Edits to a minibinder against the gliding motility lipoprotein GldD

The target was GldD from Bacteroidota, possibly a single domain of it, with the sequence: MRAFWLSLSLLALLSACGEPYEPYPRPYGFHRIELPQSRSYARFETESCPFSFEYPDYGHLSRANADSCWADLAFPRYDLKWHITYRSQSQSGKTRSMHYEEYRRLIYKHSKKATQIKESPLSVSAGTGTLFEIYGNVGTPAQVFLADSSGEHVFMMSCYLQTALKNDSLQPVIQYMKEEMNHMLETFRWE

The starting binder had the sequence: SLDKDDLREIKDYAYELKDENDDDDDDDDDDDIGFELFELIQMLMSNVASEKQFDKWLSYDVDDSDDLSKLIDDIIEVADEAIDEL

Folding the sequences together gives this model.
């Protein structure tokens, strides 16, 4: 009985993976790099962070603080990491708008040599924010600001390359990681 | 909030970056130092740095080695003061 149910589940998974190559739409350069044919996820959860989200399961927590919410998720496959920080209004005494302006100023300060910075609004079930896409030869091609509706909880994440000086050769990886960042945002929950 | 162990880790990292900035072998390391200082600033913003201190830190030119050294020294000083208050 249990083996029959497990076999049915496996067959259903194979059917779901029957079209891993979607012809439209996809970035041209992203297709030329060997990408996972199936994507599987782990869930980021720590005692110090009042949120959780899904990330690619080939990543791992490389730095974390037990008493304060900051962490690094490393993706050695792509020589890349997600740097995660958190702020609360009750601790900082700052509004959502003040946190946003501070983070935005920091991004622009460290991206002066960018050829373009594109700001796109975010609206997900967990709240609202901004995706910053930084173009050019920069170390942090993507940054996220997300706050809950009250402004009490602020999440910030930097996607950054540990070998930043080769951004042009890494564009397919950057585009792929932006897709995984979208998945992280769609699965993001305040805890 | 950051505890003493957190602040010591921040200081250790800042000293490591300061040693890297003072090294004569500067090929690609200055760009890495700038991005790593961005991480340290993010960690400190919520707990130990005042708005005025943050504005001062943003005034430094991260492409200038002298300004980087001053910024790193300021980060260490803020962390030291915070440790002493705990």
């Amino acid at each position: 009985m249990r083996a029959f149910w497990l076999s049915l589940s496996l067959l259903a998974l194979l059917s779901a993976c029957g079209e891993p190559y979607e012809p439209y739409p996809r970035p041209y350069g992203f297709h030329r790099i060997e990408l996972p044919q199936s994507r599987s996820y782990a869930r980021f959860e720590t005692e110090s962070c009042p949120f959780s989200f899904e990330y690619p399961d080939y990543g791992h927590l490389s730095r974390a603080n037990a008493d304060s919410c900051w962490a690094d998720l490393a993706f050695p496959r792509y020589d890349l990491k997600w740097h995660i920080t958190y702020r609360s209004q009750s601790q900082s005494g700052k509004t959502r708008s003040m946190h946003y302006e501070e983070y935005r100023r920091l991004i622009y300060k460290h991206s002066k040599k960018a050829t373009q910075i594109k700001e796109s609004p975010l609206s997900v079930s967990a709240g609202t924010g901004t995706l910053f896409e930084i173009y050019g030869n920069v170390g942090t091609p993507a940054q996220v600001f997300l706050a809950d509706s009250s402004g009490e909880h602020v999440f910030m994440m930097s996607c950054y390359l540990q070998t930043a000086l080769k951004n042009d050769s890494l564009q397919p990886v950057i585009q792929y990681m932006k897709e995984e960042m979208n998945h992280m945002l769609e699965t993001f929950r305040w805890e | 909030s950051l505890d003493k162990d957190d602040l010591r880790e921040i200081k250790d990292y800042a000293y490591e970056l300061k040693d890297e900035n003072d090294d004569d072998d500067d090929d690609d390391d200055d760009d890495d130092i700038g991005f790593e200082l961005f991480e340290l600033i993010q960690m400190l913003m919520s707990n130990v740095a005042s708005e005025k201190q943050f504005d001062k830190w943003l005034s430094y030119d991260v492409d200038d080695s002298d300004d980087l050294s001053k910024l790193i020294d300021d980060i260490i000083e803020v962390a030291d003061e915070a440790i002493d208050e705990l």

All structures and binding outcomes described here were computed, and none was tested by experiment.

The first candidate carried leucine in place of Glu39, in the binder's second helix, and was predicted to diminish binding. The glutamate had formed a salt bridge with target Lys81 and a hydrogen bond with His83, despite lying near the acidic Asp72. Leucine can make neither side-chain interaction, but the candidate could not be placed reliably on the target, so the cause remained uncertain.

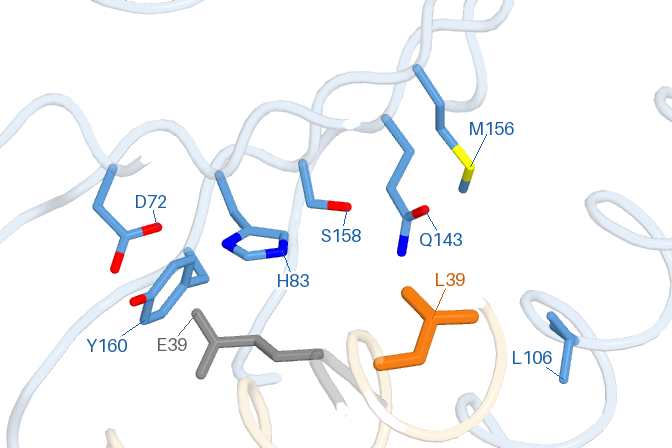
Leucine in place of Glu39, with the old side chain in gray, the new one in orange and target residues, including Asp72, His83 and Tyr160, in blue. Only one of the repeated predictions is pictured each time, with dashes for its possible hydrogen bonds; the description keeps to bonds found in a majority of the models.

Isoleucine in place of Leu2, in the binder's N-terminal loop, was computed to be unfavorable. The leucine had only grazed target Ser68 and Trp70, and the variant yielded no dependable binding mode. Such faint contacts did not explain the result, and the starting design remained the current lead.

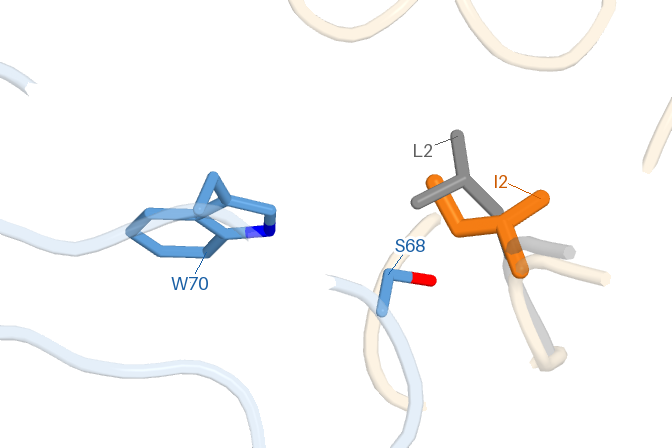
Isoleucine in place of Leu2, superimposed on the earlier design's pose, near target Ser68 and Trp70.

Asparagine in place of Phe35 and methionine in place of Gln42, both in the second helix, were together predicted to stabilize the complex. Phe35 had rested on the target's Val138, Gly139 and Thr140, whereas the asparagine lay against Tyr160, with a backbone hydrogen bond. Gln42 had made only glancing contacts, but the methionine packed against target Tyr103, Leu106 and Met156. A flexible, nonpolar side chain plausibly suited that hydrophobic patch better than an amide, although neither edit was tested alone. This candidate became the current lead.

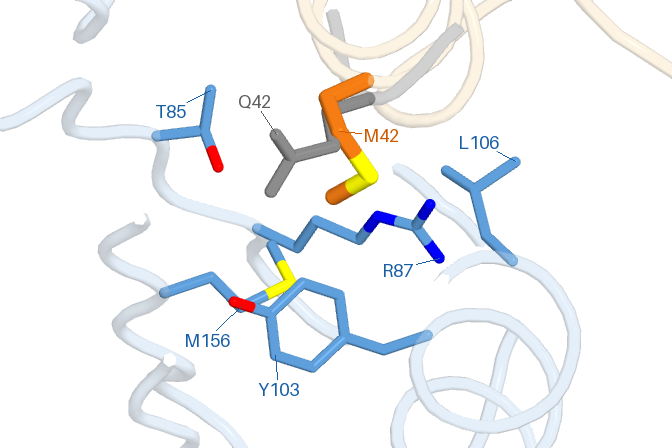
Methionine in place of Gln42, with the old binder superimposed on the new pose, among target Tyr103, Leu106 and Met156.

With isoleucine in place of Asp6, in the first helix, binding was predicted to diminish. The aspartate had hydrogen-bonded to Asn65 and Ser68 in a target loop, while isoleucine merely brushed Asn65. This polar loop appeared to need a hydrogen-bonding partner, and the aspartate was kept.

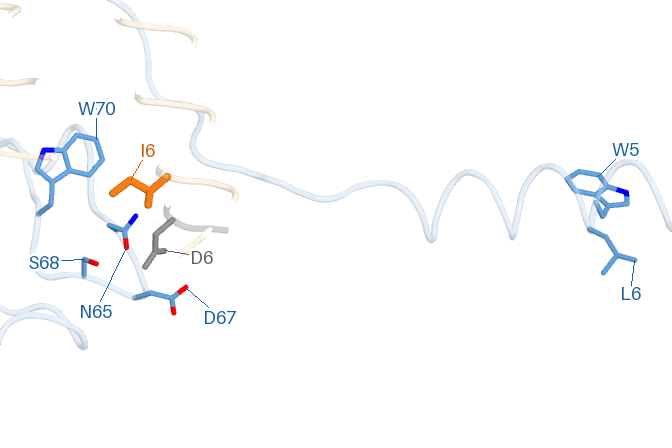
Isoleucine in place of Asp6, beside target Asn65, Asp67, Ser68 and Trp70.

Tyrosine in place of Phe38, combined with valine in place of Glu51, was computed to be strongly unfavorable. Phe38, in the second helix, had nestled among target Tyr103, Leu106, Ile107, His110 and Gln143. Glu51, in the third, had formed a salt bridge with target Arg105 while lying near Glu102. A hydroxyl in a largely nonpolar site and the removal of an ion pair could each have been costly, but no credible complex emerged, and the effects could not be separated.

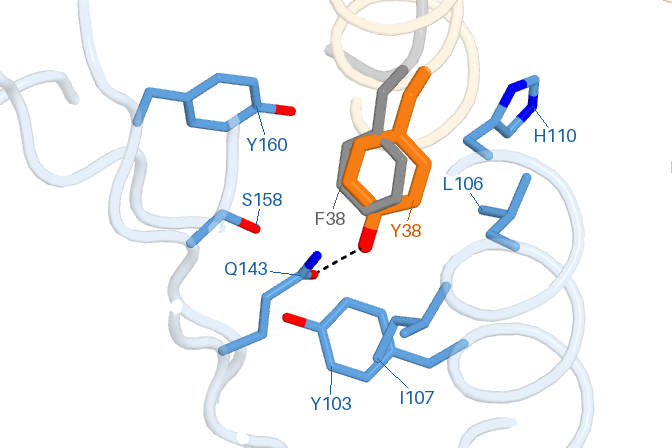
Tyrosine in place of Phe38, surrounded by target Tyr103, Leu106, Ile107, His110 and Gln143.

Tryptophan in place of Val62, in the loop after the third helix, was predicted to boost binding greatly. Valine had scarcely reached target Lys109 and His110, but the indole lay against both and against Leu106. Its broad ring probably covered a stretch of target helix that the smaller side chain had left exposed. Elsewhere, binder Asn35 gained contact with His110 and Asp6 a hydrogen bond to Trp70, while binder Met45 and Leu58 lost some packing. The tryptophan was carried forward.

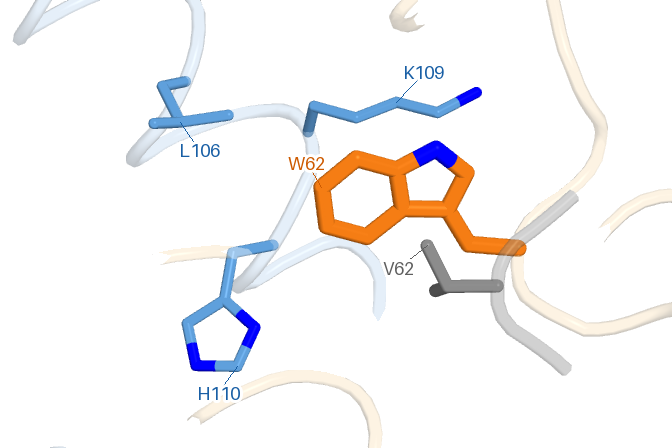
Tryptophan in place of Val62, against target Leu106, Lys109 and His110.

The next candidate had arginine in place of Tyr13, in the first helix, and was computed to be favorable. Tyrosine had made no lasting contact, and arginine came near target Arg63, a pairing of like charges that offered no explanation for the gain. The effect may have been indirect, since binder Phe38 shifted its packing from Tyr103 to Tyr160 and Met45 regained contact with Glu102. Arg13 joined the current lead.

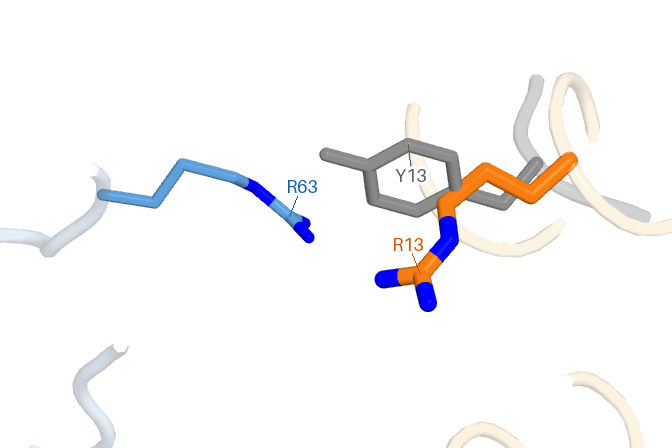
Arginine in place of Tyr13, near target Arg63.

Glutamine in place of Leu2 together with glutamate in place of Met43 was predicted to destabilize the complex. The glutamine lay against target Asp67. In the second helix, the glutamate preserved methionine's packing on target Trp70 and His83, and added a salt bridge to Arg63 and a hydrogen bond to His83. These gains may have been offset by the cost of burying a charge, or by the loss of the hydrogen bond from binder Asp3 to Asn65. Neither edit was kept.

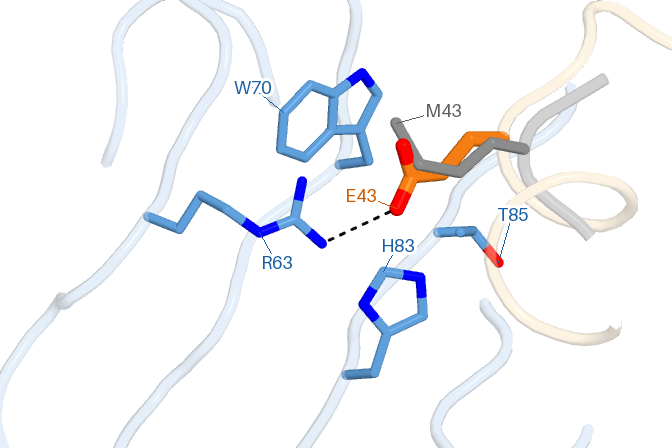
Glutamate in place of Met43, with target Arg63, Trp70, His83 and Thr85.

For tyrosine in place of Asn35 and alanine in place of Phe38, predicted binding was essentially unchanged. Alanine still touched target Leu106 and His110 but no longer reached Ile107, Gln143 or Tyr160. The tyrosine spread further than asparagine had, covering His83, His110, Thr140, Ser158 and Tyr160 and hydrogen-bonding to Ser158. A ring gained at one position may therefore have compensated for a ring lost a helical turn away. The current lead was retained.

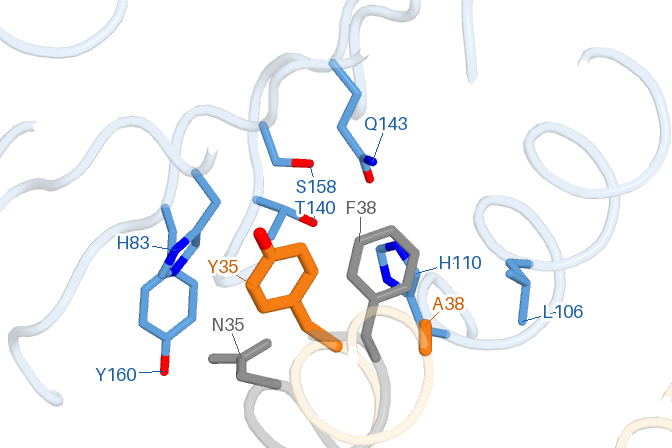
Tyrosine in place of Asn35 and alanine in place of Phe38, with target His83, Leu106, His110, Ser158 and Tyr160.

Lysine in place of Phe38 was computed to be unfavorable. It kept contact with target Leu106 and His110 and hydrogen-bonded to Gln143 and Ser158, but gave up the ring's packing on Ile107 and Tyr160. Binder Glu39 also lost its salt bridge to Lys81. A slender, charged side chain seemed a poor substitute in this partly hydrophobic site, and Phe38 stayed.

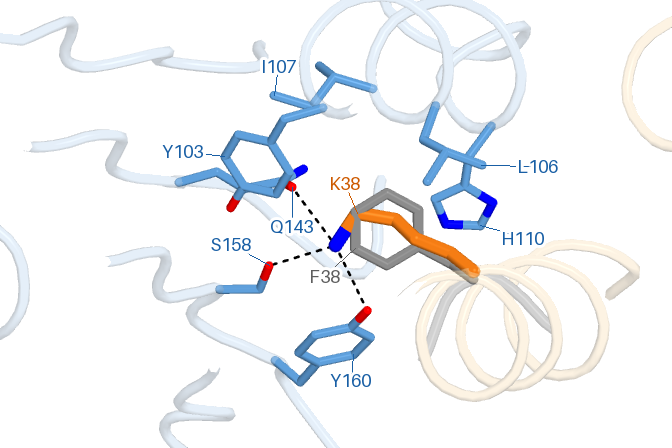
Lysine in place of Phe38, among target Leu106, Ile107, His110, Gln143 and Ser158.

A candidate with serine in place of Leu2 and glutamate in place of Trp62 was predicted to destabilize the complex severely. The serine touched target Asp67, while the glutamate made only marginal contact with Lys109, His110 and Lys112, despite the nearby positive charges. Given the earlier benefit of tryptophan, losing its packing was the likelier cause, though the serine may have contributed. Both edits were discarded.

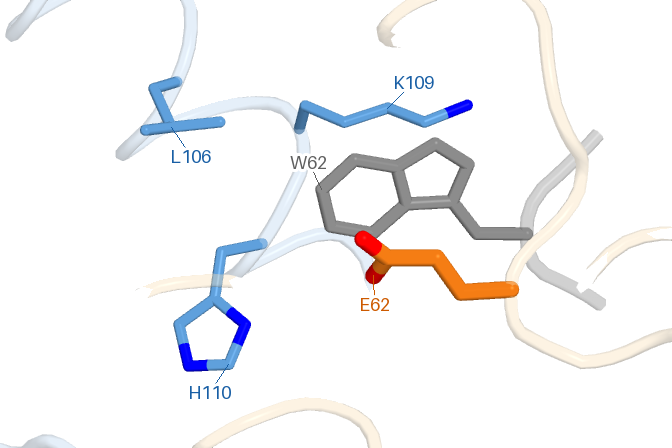
Glutamate in place of Trp62, beside target Leu106, Lys109 and His110.

Leucine in place of Glu39, now paired with valine in place of Met43, was predicted to boost binding. Leucine gave up the salt bridges to target Arg63 and Lys81, but avoided repulsion from Asp72 and packed on His83 and Tyr160, with a backbone hydrogen bond to His83. Valine left His83, stayed on Trp70 and made a backbone hydrogen bond to Arg87. Meanwhile, binder Asp6 gained a salt bridge to Arg63, and Glu9 and Ile10 settled on Trp70. Since the same leucine had been unfavorable in the starting design, its value apparently depended on context, whether the smaller neighbor or the intervening edits. The pair entered the current lead.

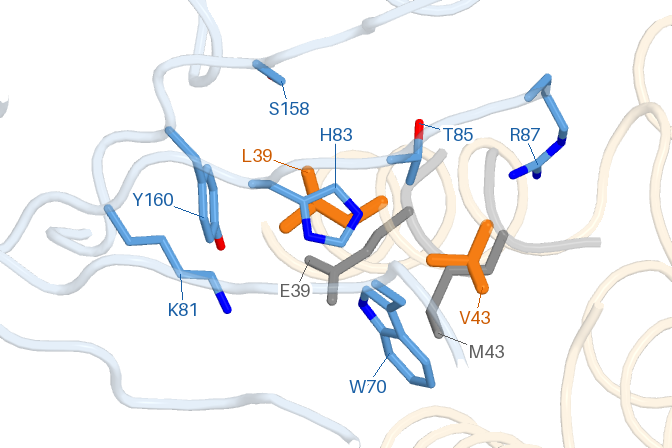
Leucine in place of Glu39 and valine in place of Met43, with target Trp70, Lys81, His83, Arg87 and Tyr160.

Valine in place of Asp6 was computed to be unfavorable. It packed on target Asn65, Ser68 and Trp70, but could not reproduce the salt bridge to Arg63 or the hydrogen bonds to Asn65 and Ser68. As with isoleucine, nonpolar contact appeared not to replace the polar interactions, so Asp6 remained.

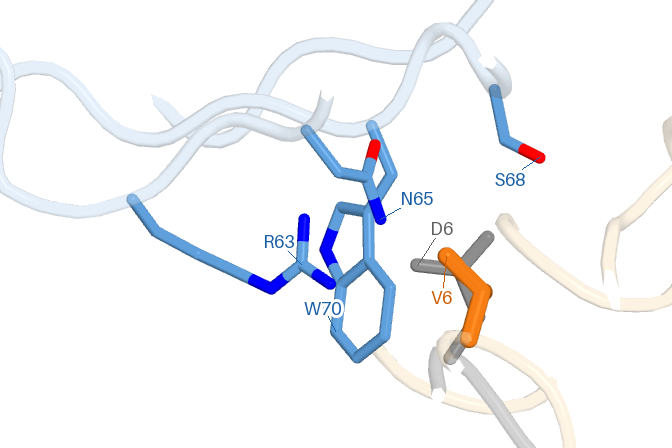
Valine in place of Asp6, near target Arg63, Asn65, Ser68 and Trp70.

Binding was predicted to diminish with lysine in place of Glu9, in the first helix. The glutamate had packed on target Trp70 and Arg63 and formed a salt bridge with the latter. Lysine lost those contacts and set a positive charge beside Arg63, probably turning attraction into repulsion. The edit was not adopted.

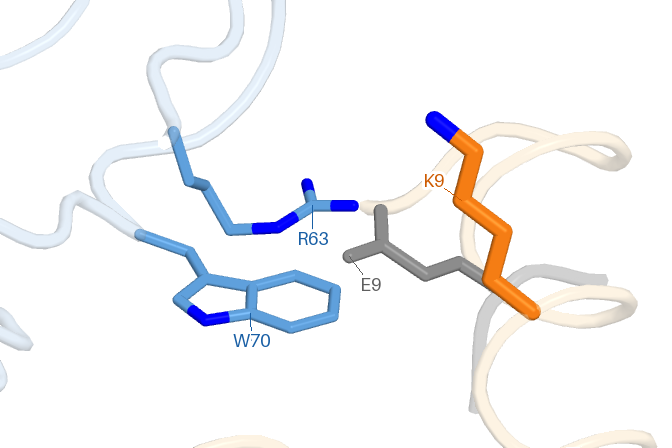
Lysine in place of Glu9, next to target Arg63 and Trp70.

Alanine in place of Glu36, in the second helix, made no appreciable difference to predicted binding. The glutamate had packed against and hydrogen-bonded to target Tyr160, whereas alanine made no persistent contact. That interaction seemed to contribute little, and the current lead stood.

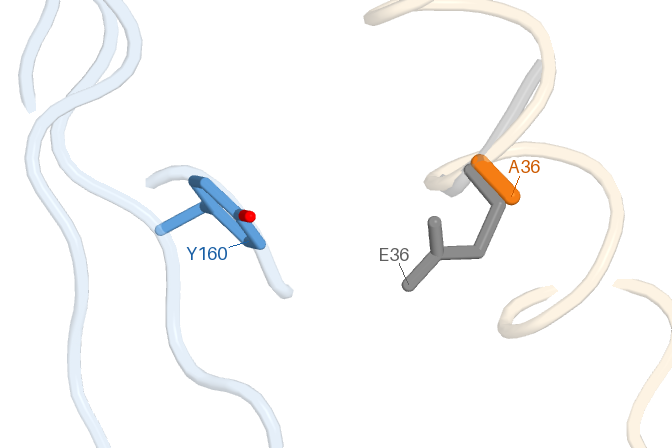
Alanine in place of Glu36, near target Tyr160.

The best design thus carried Arg13, Asn35, Leu39, Met42, Val43 and Trp62. It was predicted to bind far better than the starting design, with a confidently modelled interface, and its sequence was: SLDKDDLREIKDRAYELKDENDDDDDDDDDDDIGNELFLLIMVLMSNVASEKQFDKWLSYDWDDSDDLSKLIDDIIEVADEAIDEL

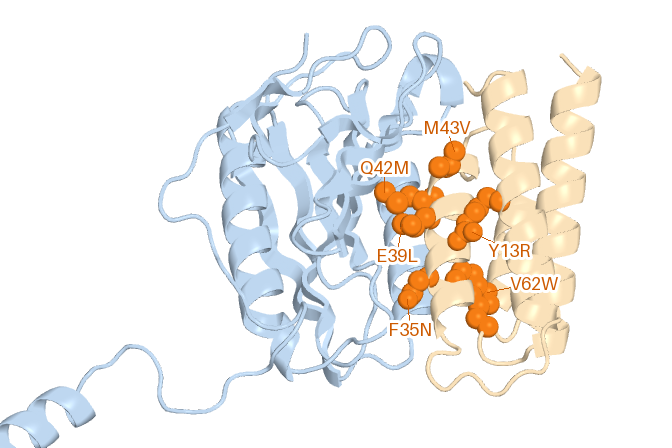
The final complex, with the target in pale blue, the binder in pale orange and side chains that differ from the start as orange spheres.

Overall, the predictions favored nonpolar coverage of the target helix bearing Tyr103, Leu106 and His110 and of the adjoining strands. The clearest preference was for a large aromatic side chain at binder position 62, against target Lys109 and His110. Phenylalanine suited position 38, although alanine was tolerated alongside tyrosine at 35. Methionine at 42, facing target Tyr103 and Met156, was favored together with asparagine at 35, and leucine at 39 only in the later design with valine at 43. Acidic residues suited binder positions 6 and 9, facing target Arg63 and, for Asp6, the Asn65 and Ser68 loop. Position 36 tolerated alanine, and the benefit of Arg13 remained unexplained. The predictions argued against nonpolar residues at 6, lysine at 9 or 38, and loss of the ring at 62. Every candidate that replaced Leu2 also fared worse, as did those with glutamate at 43 or with tyrosine at 38 and valine at 51, though paired edits left the individual causes uncertain.